# Substitutions in a nanobody designed against an archaeal S-adenosylmethionine decarboxylase

The target was an archaeal S-adenosylmethionine decarboxylase, an enzyme of polyamine biosynthesis. Its site comprised one face of a helix, the largely hydrophobic loop that follows, and the adjoining strand. The binder was a 112-residue nanobody. All structures and binding effects described here were inferred by computation, and none was observed experimentally.

Target sequence: MYFQTVILYCQVNEIPTPQEAESLLLQISERLSLIAIAPPEVFIYPHPERAYLIILPIGQSHLSFETWPETRTIRILIDSCKEIDVSILKEEIVKYFSTQTLKIEEMVTRWP

Starting nanobody sequence: EVQLVESGGGLVQAGGSLRLSCVASGIIISRNIMAWYRQPPGNERDWVATIQGDDFLLADSVKGRFTVSRDNAKNTLYLQMNSLEPEDTATYYCWDITNRIWGQGTLVTVSS

Predicted structure:
């Protein structure tokens, strides 16, 4: 069985609102042909900076969006049983944030 | 004012067919991620199908029997249900995932 995890770290000038991040996640899922099965859910961490987590369930997998306001960092995680075109993810993030500071880590495994 | 109104439910014998409709007003369904959920009696709502752009996904339990589609001119989402089984008995809900809006539901009862 095929499994792929992609993690993108990005430093941004301004952390998006949860509403903006929800819209971005839905846009990313559409571009990657990852079909949403429920709306994104937002969880605000009990922290003065009001960092948040958004989880978007897709068919048999999920996406998440996390923020670290103190370092202006976002992290996007995509877990998928289908191959993900990482170049599309990068394109969306670079365009949205106009950023040059990002890192992508990718793990592919087959089980069993 | 946004409304989703389901129709087409009813009593049907096992092996039969029904087509459910969800008429939308106040939104344009072709621009949104639209889904069908169902709630069997005494159970939680289960995801059935999503249509997202030109893509769709069906739950494994209904693959080969159900089809999701939409008619953009009528602003209407459809669920075609064939080869119905008693386990398909449920209230079926139309859901606009993008706007987080549910319809009122339509009851489908499949008798053996």
């Amino acid at each position: 069985m095929y499994f792929q995890t992609v993690i993108l770290y990005c430093q941004v000038n301004e952390i998006p609102t949860p509403q903006e991040a929800e819209s971005l996640l839905l846009q990313i899922s559409e571009r990657l042909s990852l079909i949403a099965i429920a709306p994104p859910e937002v969880f605000i961490y009990p922290h003065p900076e009001r960092a948040y987590l958004i989880i978007l369930p897709i068919g048999q997998s999920h996406l998440s969006f996390e923020t670290w306001p103190e370092t202006r960092t976002i992290r996007i995680l995509i877990d998928s049983c289908k191959e993900i075109d990482v170049s599309i993810l990068k394109e969306e993030i670079v365009k949205y944030f106009s950023t040059q500071t990002l890192k992508i880590e990718e793990m592919v495994t087959r089980w069993p | 004012e946004v409304q989703l109104v389901e129709s087409g439910g009813g009593l049907v014998q096992a092996g039969g067919s029904l087509r459910l409709s969800c008429v939308a007003s106040g939104i344009i369904i072709s621009r949104n991620i639209m889904a069908w959920y169902r709630q069997p009696p005494g159970n939680e709502r289960d995801w059935v199908a999503t249509i997202q752009g030109d893509d769709f996904l069906l739950a494994d339990s209904v693959k080969g029997r159900f089809t999701v589609s939409r008619d953009n001119a009528k602003n209407t989402l459809y669920l075609q249900m064939n080869s119905l089984e008693p386990e398909d008995t449920a209230t079926y809900y139309c859901w606009d995932i993008t706007n987080r809006i549910w319809g009122q539901g339509t009851l489908v009862t499949v008798s053996s």

Residues were numbered sequentially along each chain, without an antibody numbering scheme. In the starting model, the binder's CDR2 gathered around target Ile35, its framework residues Tyr37 and Trp47 met target Ile37, and its CDR3 lay over target Ala38 to Pro40. Each candidate was made from, and compared with, the best design so far, termed the working design. All substitutions were in the binder.

## 1. Position 95 in CDR3

Bearing the p.Trp95Val substitution, the binder was predicted to bind the target more strongly. The tryptophan had rested against target Ala38 and Pro39, whereas valine made no lasting contact, and binder Ile97 gained packing against target Ala36. Removing the bulky ring may have let CDR3 settle more closely on the loop. This candidate became the working design.

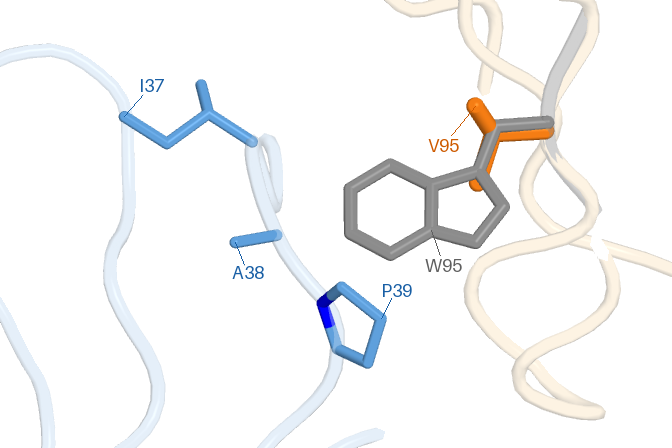
Substitution p.Trp95Val near target Ile37, Ala38 and Pro39, with the old side chain gray, the new one orange and target residues blue. Here and below, any dashes link polar atoms that lie close in one sampled model; the text counts only contacts that most of the models share.

## 2. Position 57 in CDR2

The p.Leu57Arg variant, set against the working design, was predicted to be a far weaker binder. Leucine had packed against target Ile35, and with arginine no reliable complex could be modelled. A long, charged side chain was probably a poor partner for this nonpolar surface. Leucine was retained.

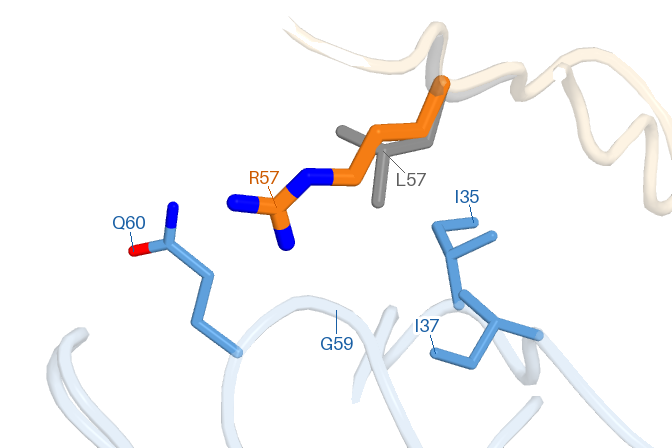
Substitution p.Leu57Arg with target Ile35, Ile37, Gly59 and Gln60.

## 3. Position 100 in CDR3

Predicted binding after p.Arg100Leu was weaker. Arginine had formed a salt bridge with target Glu22, hydrogen-bonded to the backbone of target Pro40 and leaned on Pro39. Leucine packed against both prolines but lost the polar interactions, for which nonpolar contact apparently could not compensate. The substitution was discarded.

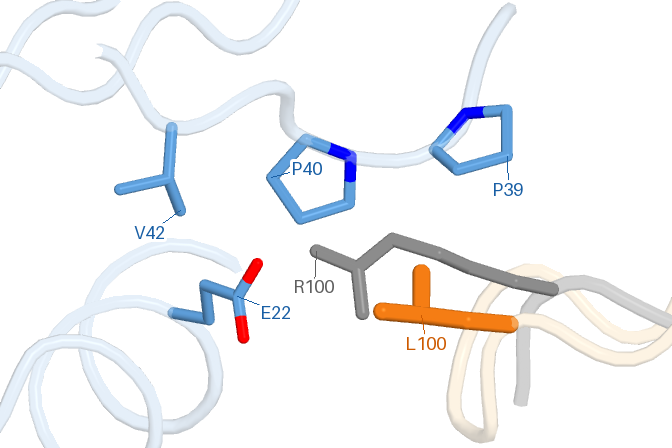
Substitution p.Arg100Leu with target Glu22, Pro39, Pro40 and Val42.

## 4. Position 50 in CDR2

The binder was changed by p.Thr50Tyr, and severe impairment of binding was predicted. Threonine had touched target Ile35 and hydrogen-bonded to the backbone of target Ala36. The candidate yielded no dependable binding arrangement, plausibly because an aromatic ring could not fit where a small side chain had approached the main chain so closely. Threonine was kept.

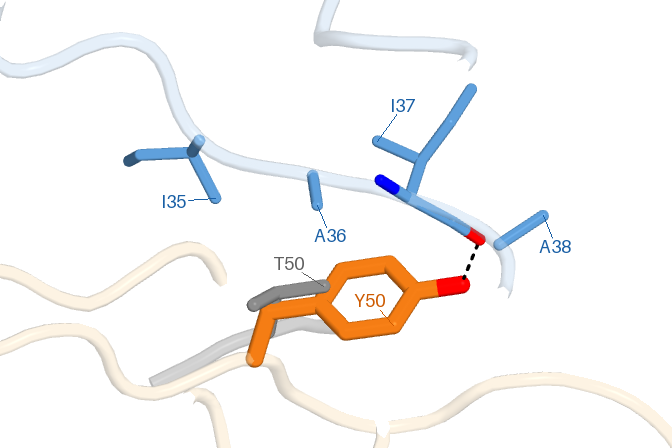
Substitution p.Thr50Tyr beside the target stretch from Ile35 to Ala38.

## 5. Position 57 in CDR2

Following p.Leu57Val, the target was expected to be bound far less well than by the working design. Where leucine had reached target Ile35, the shorter, β-branched valine left the binder without a credible docked position. Taken with the arginine result, this suggested that length and shape mattered here as well as hydrophobicity. Leucine again stayed.

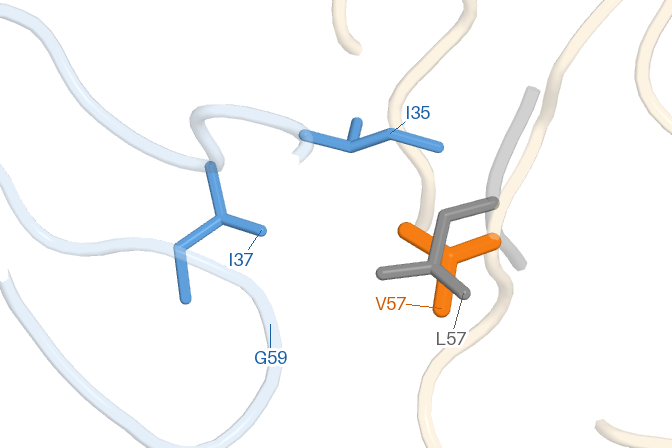
Substitution p.Leu57Val with target Ile35, Ile37 and Gly59.

## 6. Position 100 in CDR3

With p.Arg100Lys, the binder was predicted to hold the target more strongly. Lysine preserved the salt bridge to target Glu22, the hydrogen bond to the Pro40 backbone and the contact with Pro39, and added packing against Pro40. It seemed to combine the charge that leucine had lacked with a flexible chain able to lie along both prolines. The substitution was carried forward.

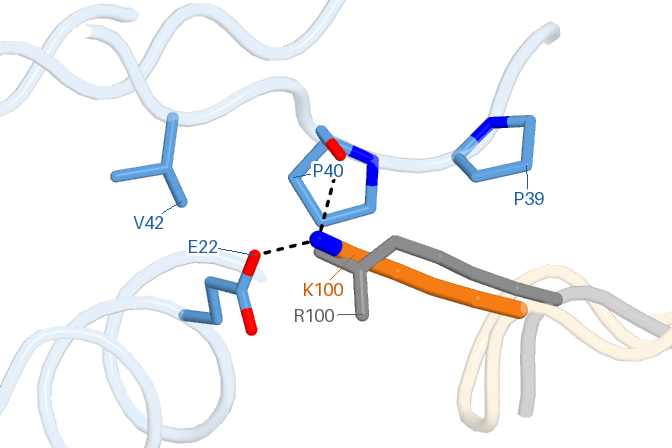
Substitution p.Arg100Lys with target Glu22, Pro39, Pro40 and Val42.

## 7. Positions 33, 52 and 57

The variant combining p.Ile33Arg, p.Gln52Lys and p.Leu57Tyr was modelled as a much weaker binder than the working design. Binder Ile33 had contacted target Glu30 and Ala36, and Leu57 had contacted target Ile35. Binder Gln52 had lain against target Glu30 and Ile35 while hydrogen-bonding to the backbone of Leu34 and Ala36. No trustworthy complex emerged, despite the new positive charges near an acidic residue. No single substitution could be blamed, and none was kept.

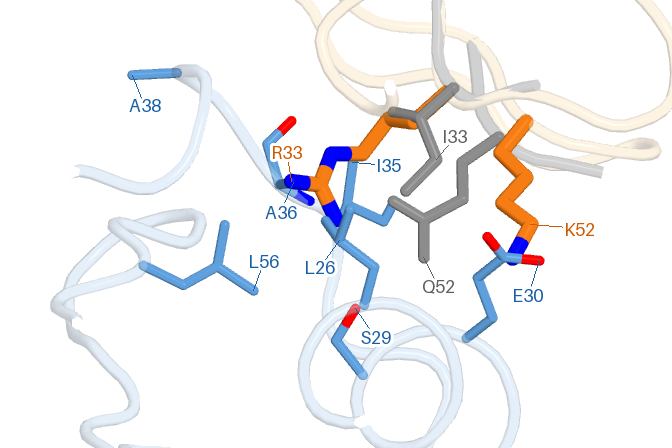
Substitutions p.Ile33Arg and p.Gln52Lys, overlaid on the earlier design's pose, near target Ser29, Glu30, Ile35 and Ala36.

## 8. Positions 32, 33 and 55

Computed binding after p.Asn32Val, p.Ile33Ala and p.Asp55Gly was stronger. Position 32 had no persistent target contact before or after. Ala33 gave up isoleucine's contacts with target Glu30 and Ala36, and Gly55 only grazed target Ile35, against which aspartate had packed.

Elsewhere, binder Thr50 gained contact with target Ala36 and binder Thr98 with target Leu26. Binder Gln52 exchanged its hydrogen bond to the target Leu34 backbone for one to Ser29. Smaller side chains may have allowed a closer approach to the helix, although the individual contributions were not separable. All three substitutions entered the working design.

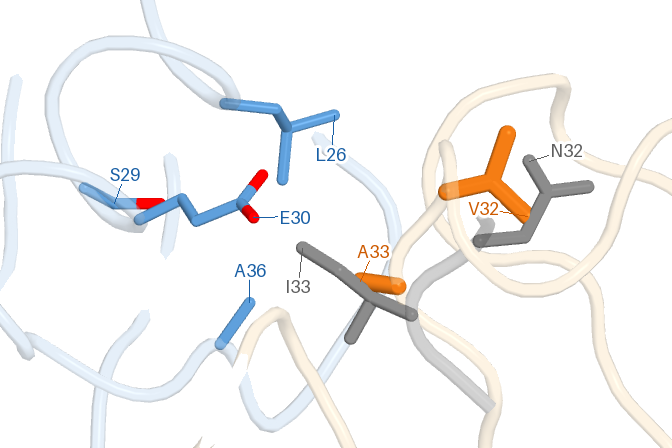
Substitutions p.Ile33Ala and p.Asn32Val with target Leu26, Ser29, Glu30 and Ala36.

## 9. Position 55 in CDR2

The binder was altered by p.Gly55Tyr, with a predicted impairment of binding. Unlike glycine, which had scarcely met target Ile35, tyrosine packed against target Ser33 and Ile35 and hydrogen-bonded to Ser33. These added contacts did not account for the result; the loop may have benefited from glycine's backbone freedom. Glycine was retained.

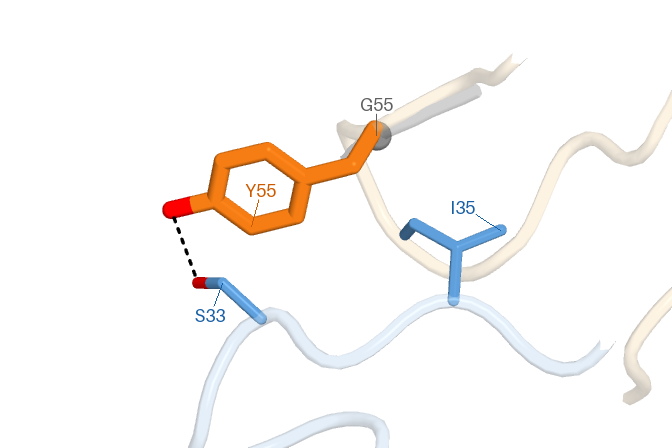
Substitution p.Gly55Tyr with target Ser33 and Ile35.

## 10. Position 53 in CDR2

Following p.Gly53Lys, the target was predicted to be bound less well than by the working design. Glycine had only brushed target Glu30, and lysine packed against it without forming a salt bridge. Binder Asp54 came close to the same glutamate, pairing like charges. Binder Gln52 lost its interactions with target Ser29 and Glu30, and binder Thr50 its packing on target Ala36. The added side chain appeared to have displaced CDR2, and it was not adopted.

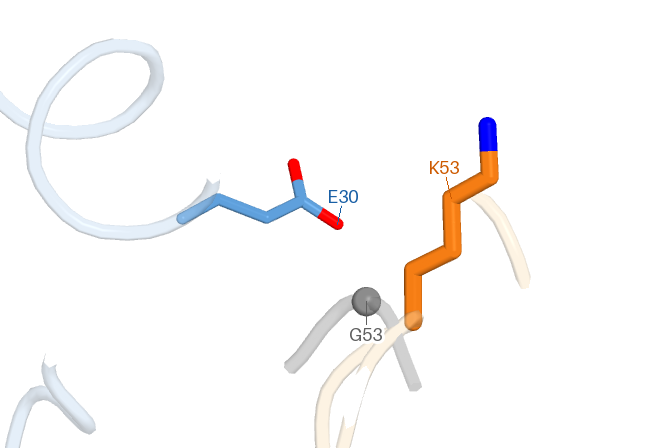
Substitution p.Gly53Lys beside target Glu30.

## 11. Position 56 in CDR2

Carrying p.Phe56Tyr, the binder was predicted to bind with essentially unchanged strength. Both rings made only marginal contact with target Ile35, so the added hydroxyl presumably had little to act on. The working design kept phenylalanine.

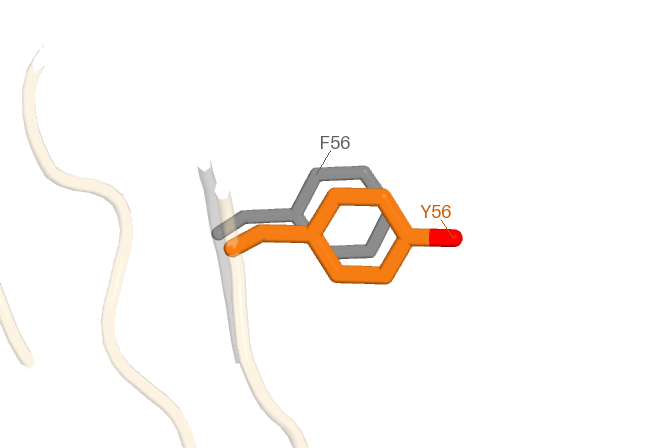
Substitution p.Phe56Tyr, with no target residue near enough to be drawn.

## 12. Position 33 in CDR1

The p.Ala33Lys variant was computed to be a far weaker binder than the working design. Alanine had made no stable target contact, yet lysine prevented any convincing placement of the binder. Isoleucine had been accommodated here earlier, so the likely difficulty was lysine's length or charge in a confined space, which would also fit the arginine-containing candidate. Alanine remained.

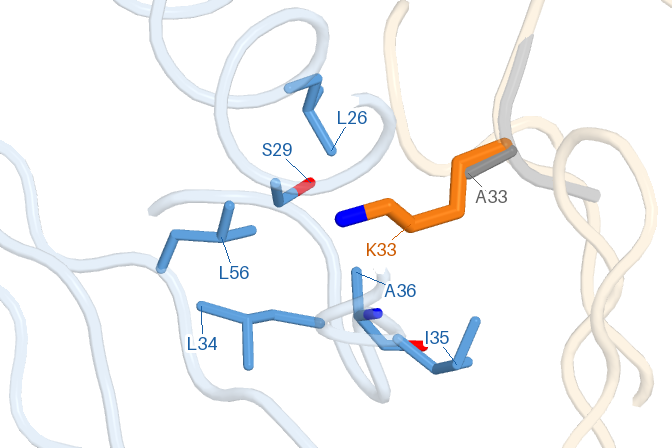
Substitution p.Ala33Lys, overlaid on the earlier design's pose, near target Leu26, Ser29 and Leu34 to Ala36.

## 13. Positions 31, 56 and 95

Binding after p.Arg31Gly, p.Phe56Thr and p.Val95Trp was expected to be weaker. Position 31 stayed clear of the target, and position 56 still only skimmed target Ile35. The restored tryptophan pressed on target Pro39, which valine had hardly reached, while binder Lys100 lost its packing on target Pro40. This agreed with the earlier preference for valine, although the other substitutions could have contributed. The candidate was set aside.

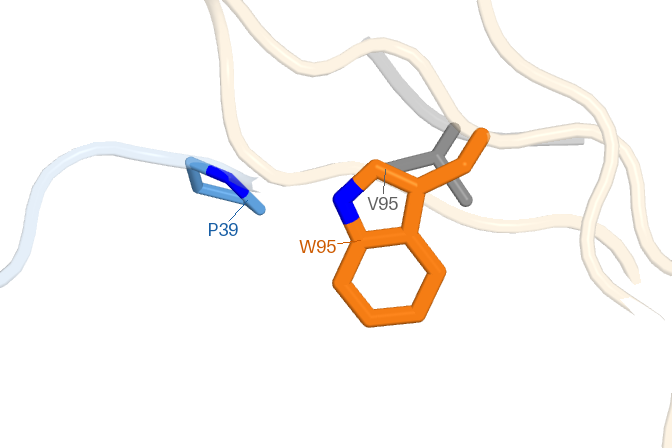
Substitution p.Val95Trp beside target Pro39.

## 14. Positions 50, 53 and 55

The binder was changed by p.Thr50Ile, p.Gly53Phe and p.Gly55Asp, and the predicted result was a large loss of binding. Binder Thr50 had packed on target Ile35 and Ala36 and bonded to the Ala36 backbone, while the glycines had lightly touched target Glu30 and Ile35. No reliable complex was obtained. Loss of the threonine hydroxyl and crowding of CDR2 were both plausible causes. None of the substitutions was retained.

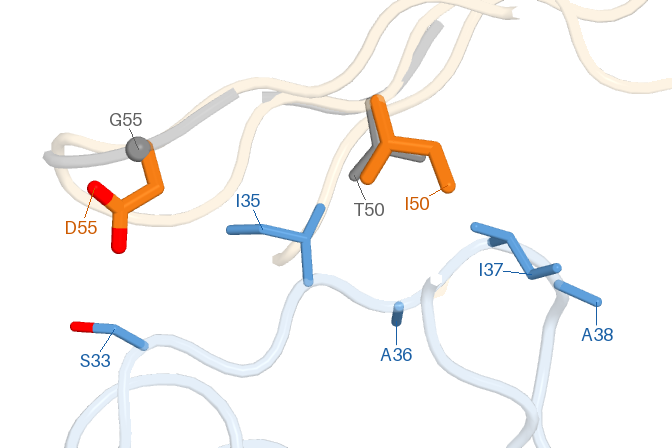
Substitutions p.Thr50Ile and p.Gly55Asp, overlaid on the earlier design's pose, with target Ser33 and Ile35 to Ala38.

## 15. Position 98 in CDR3

Following p.Thr98Asn, the target was predicted to be bound better than by the working design. Asparagine packed against target Leu26 as threonine had, and binder Ile97 lost its contact with target Ile37. The contacts therefore left the gain unexplained, although asparagine might have better suited the conformation of CDR3. This candidate became the working design.

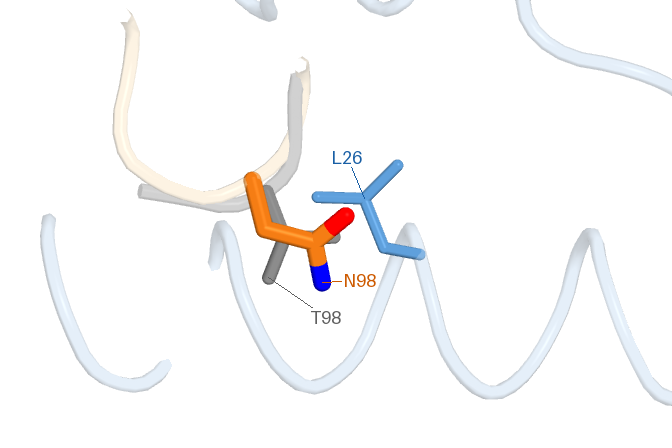
Substitution p.Thr98Asn beside target Leu26.

## 16. Positions 53, 57 and 98

Bearing p.Gly53Arg, p.Leu57Tyr and p.Asn98Asp, the binder was predicted to bind far less strongly. The original residues had bordered target Glu30, Ile35 and Leu26, respectively, and the candidate could not be placed with confidence. Positions 53 and 57 had each proved sensitive when changed alone, so the effect of a negative charge beside target Leu26 remained unresolved. The working design stood.

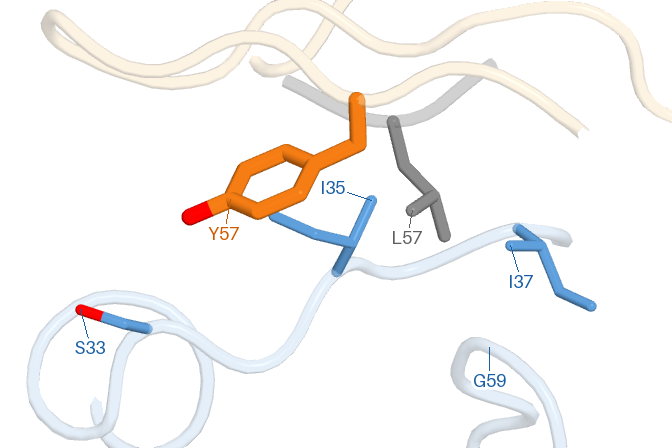
Substitution p.Leu57Tyr with target Ser33, Ile35, Ile37 and Gly59.

## 17. Positions 53, 98 and 100

The variant with p.Gly53His, p.Asn98Ile and p.Lys100Phe, set against the working design, was predicted to be a much weaker binder. It gave no dependable complex. Phenylalanine could not reproduce lysine's salt bridge to target Glu22, histidine added bulk beside target Glu30, and isoleucine replaced the asparagine that had met target Leu26. Their separate effects were unknown, and all were discarded.

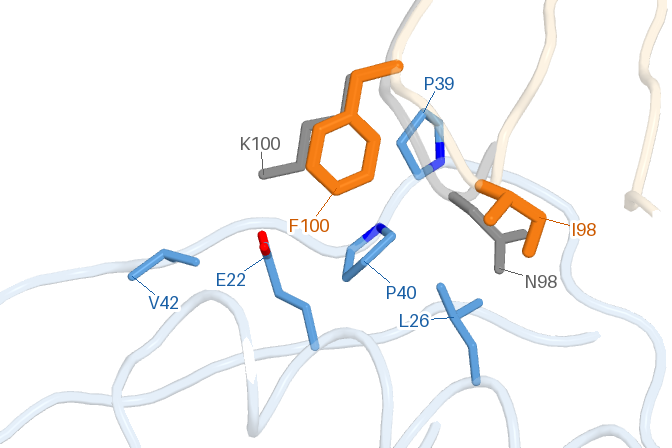
Substitutions p.Lys100Phe and p.Asn98Ile with target Glu22, Leu26, Pro39, Pro40 and Val42.

## The resulting design and the preferences of the site

Candidate 15 was the best overall, with a confidently modelled interface and far stronger predicted binding than the starting nanobody. It carried p.Asn32Val, p.Ile33Ala, p.Asp55Gly, p.Trp95Val, p.Thr98Asn and p.Arg100Lys.

Final nanobody sequence: EVQLVESGGGLVQAGGSLRLSCVASGIIISRVAMAWYRQPPGNERDWVATIQGDGFLLADSVKGRFTVSRDNAKNTLYLQMNSLEPEDTATYYCVDINNKIWGQGTLVTVSS

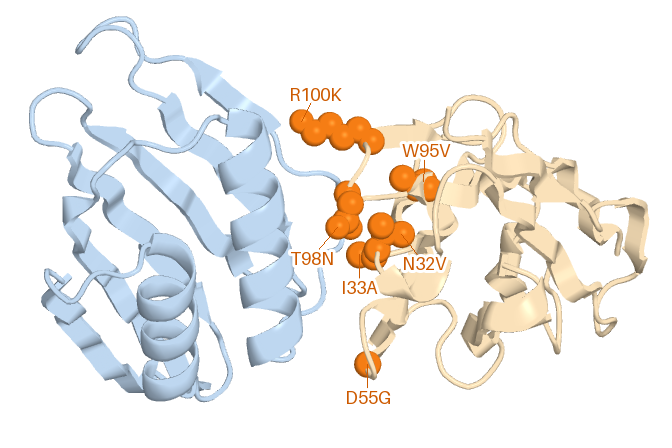
The whole final complex, with the target pale blue, the binder pale orange and side chains that differ from the start shown as orange spheres.

The predictions favored well-fitted nonpolar side chains along the target loop: binder Leu57 on target Ile35, Trp47 on Ile37, and Ile97 across Ala36, Ala38 and Pro39. The target's exposed backbone took hydrogen bonds from binder Tyr37, Thr50 and Gln52, the last also bonding to target Ser29. Binder positions 37, 47 and 97 were never varied, so their roles rested on contacts alone. At binder position 100, a positive charge facing target Glu22 was favored, with lysine ahead of arginine, and asparagine was preferred to threonine beside target Leu26.

Around these anchors, the predictions favored small residues: alanine at binder position 33, glycine at 53 and 55, and valine at 95. They disfavored bulk at position 50, shortening or charging Leu57, removing the charge at 100, and placing lysine at 33 or 53, despite the nearby target Glu30.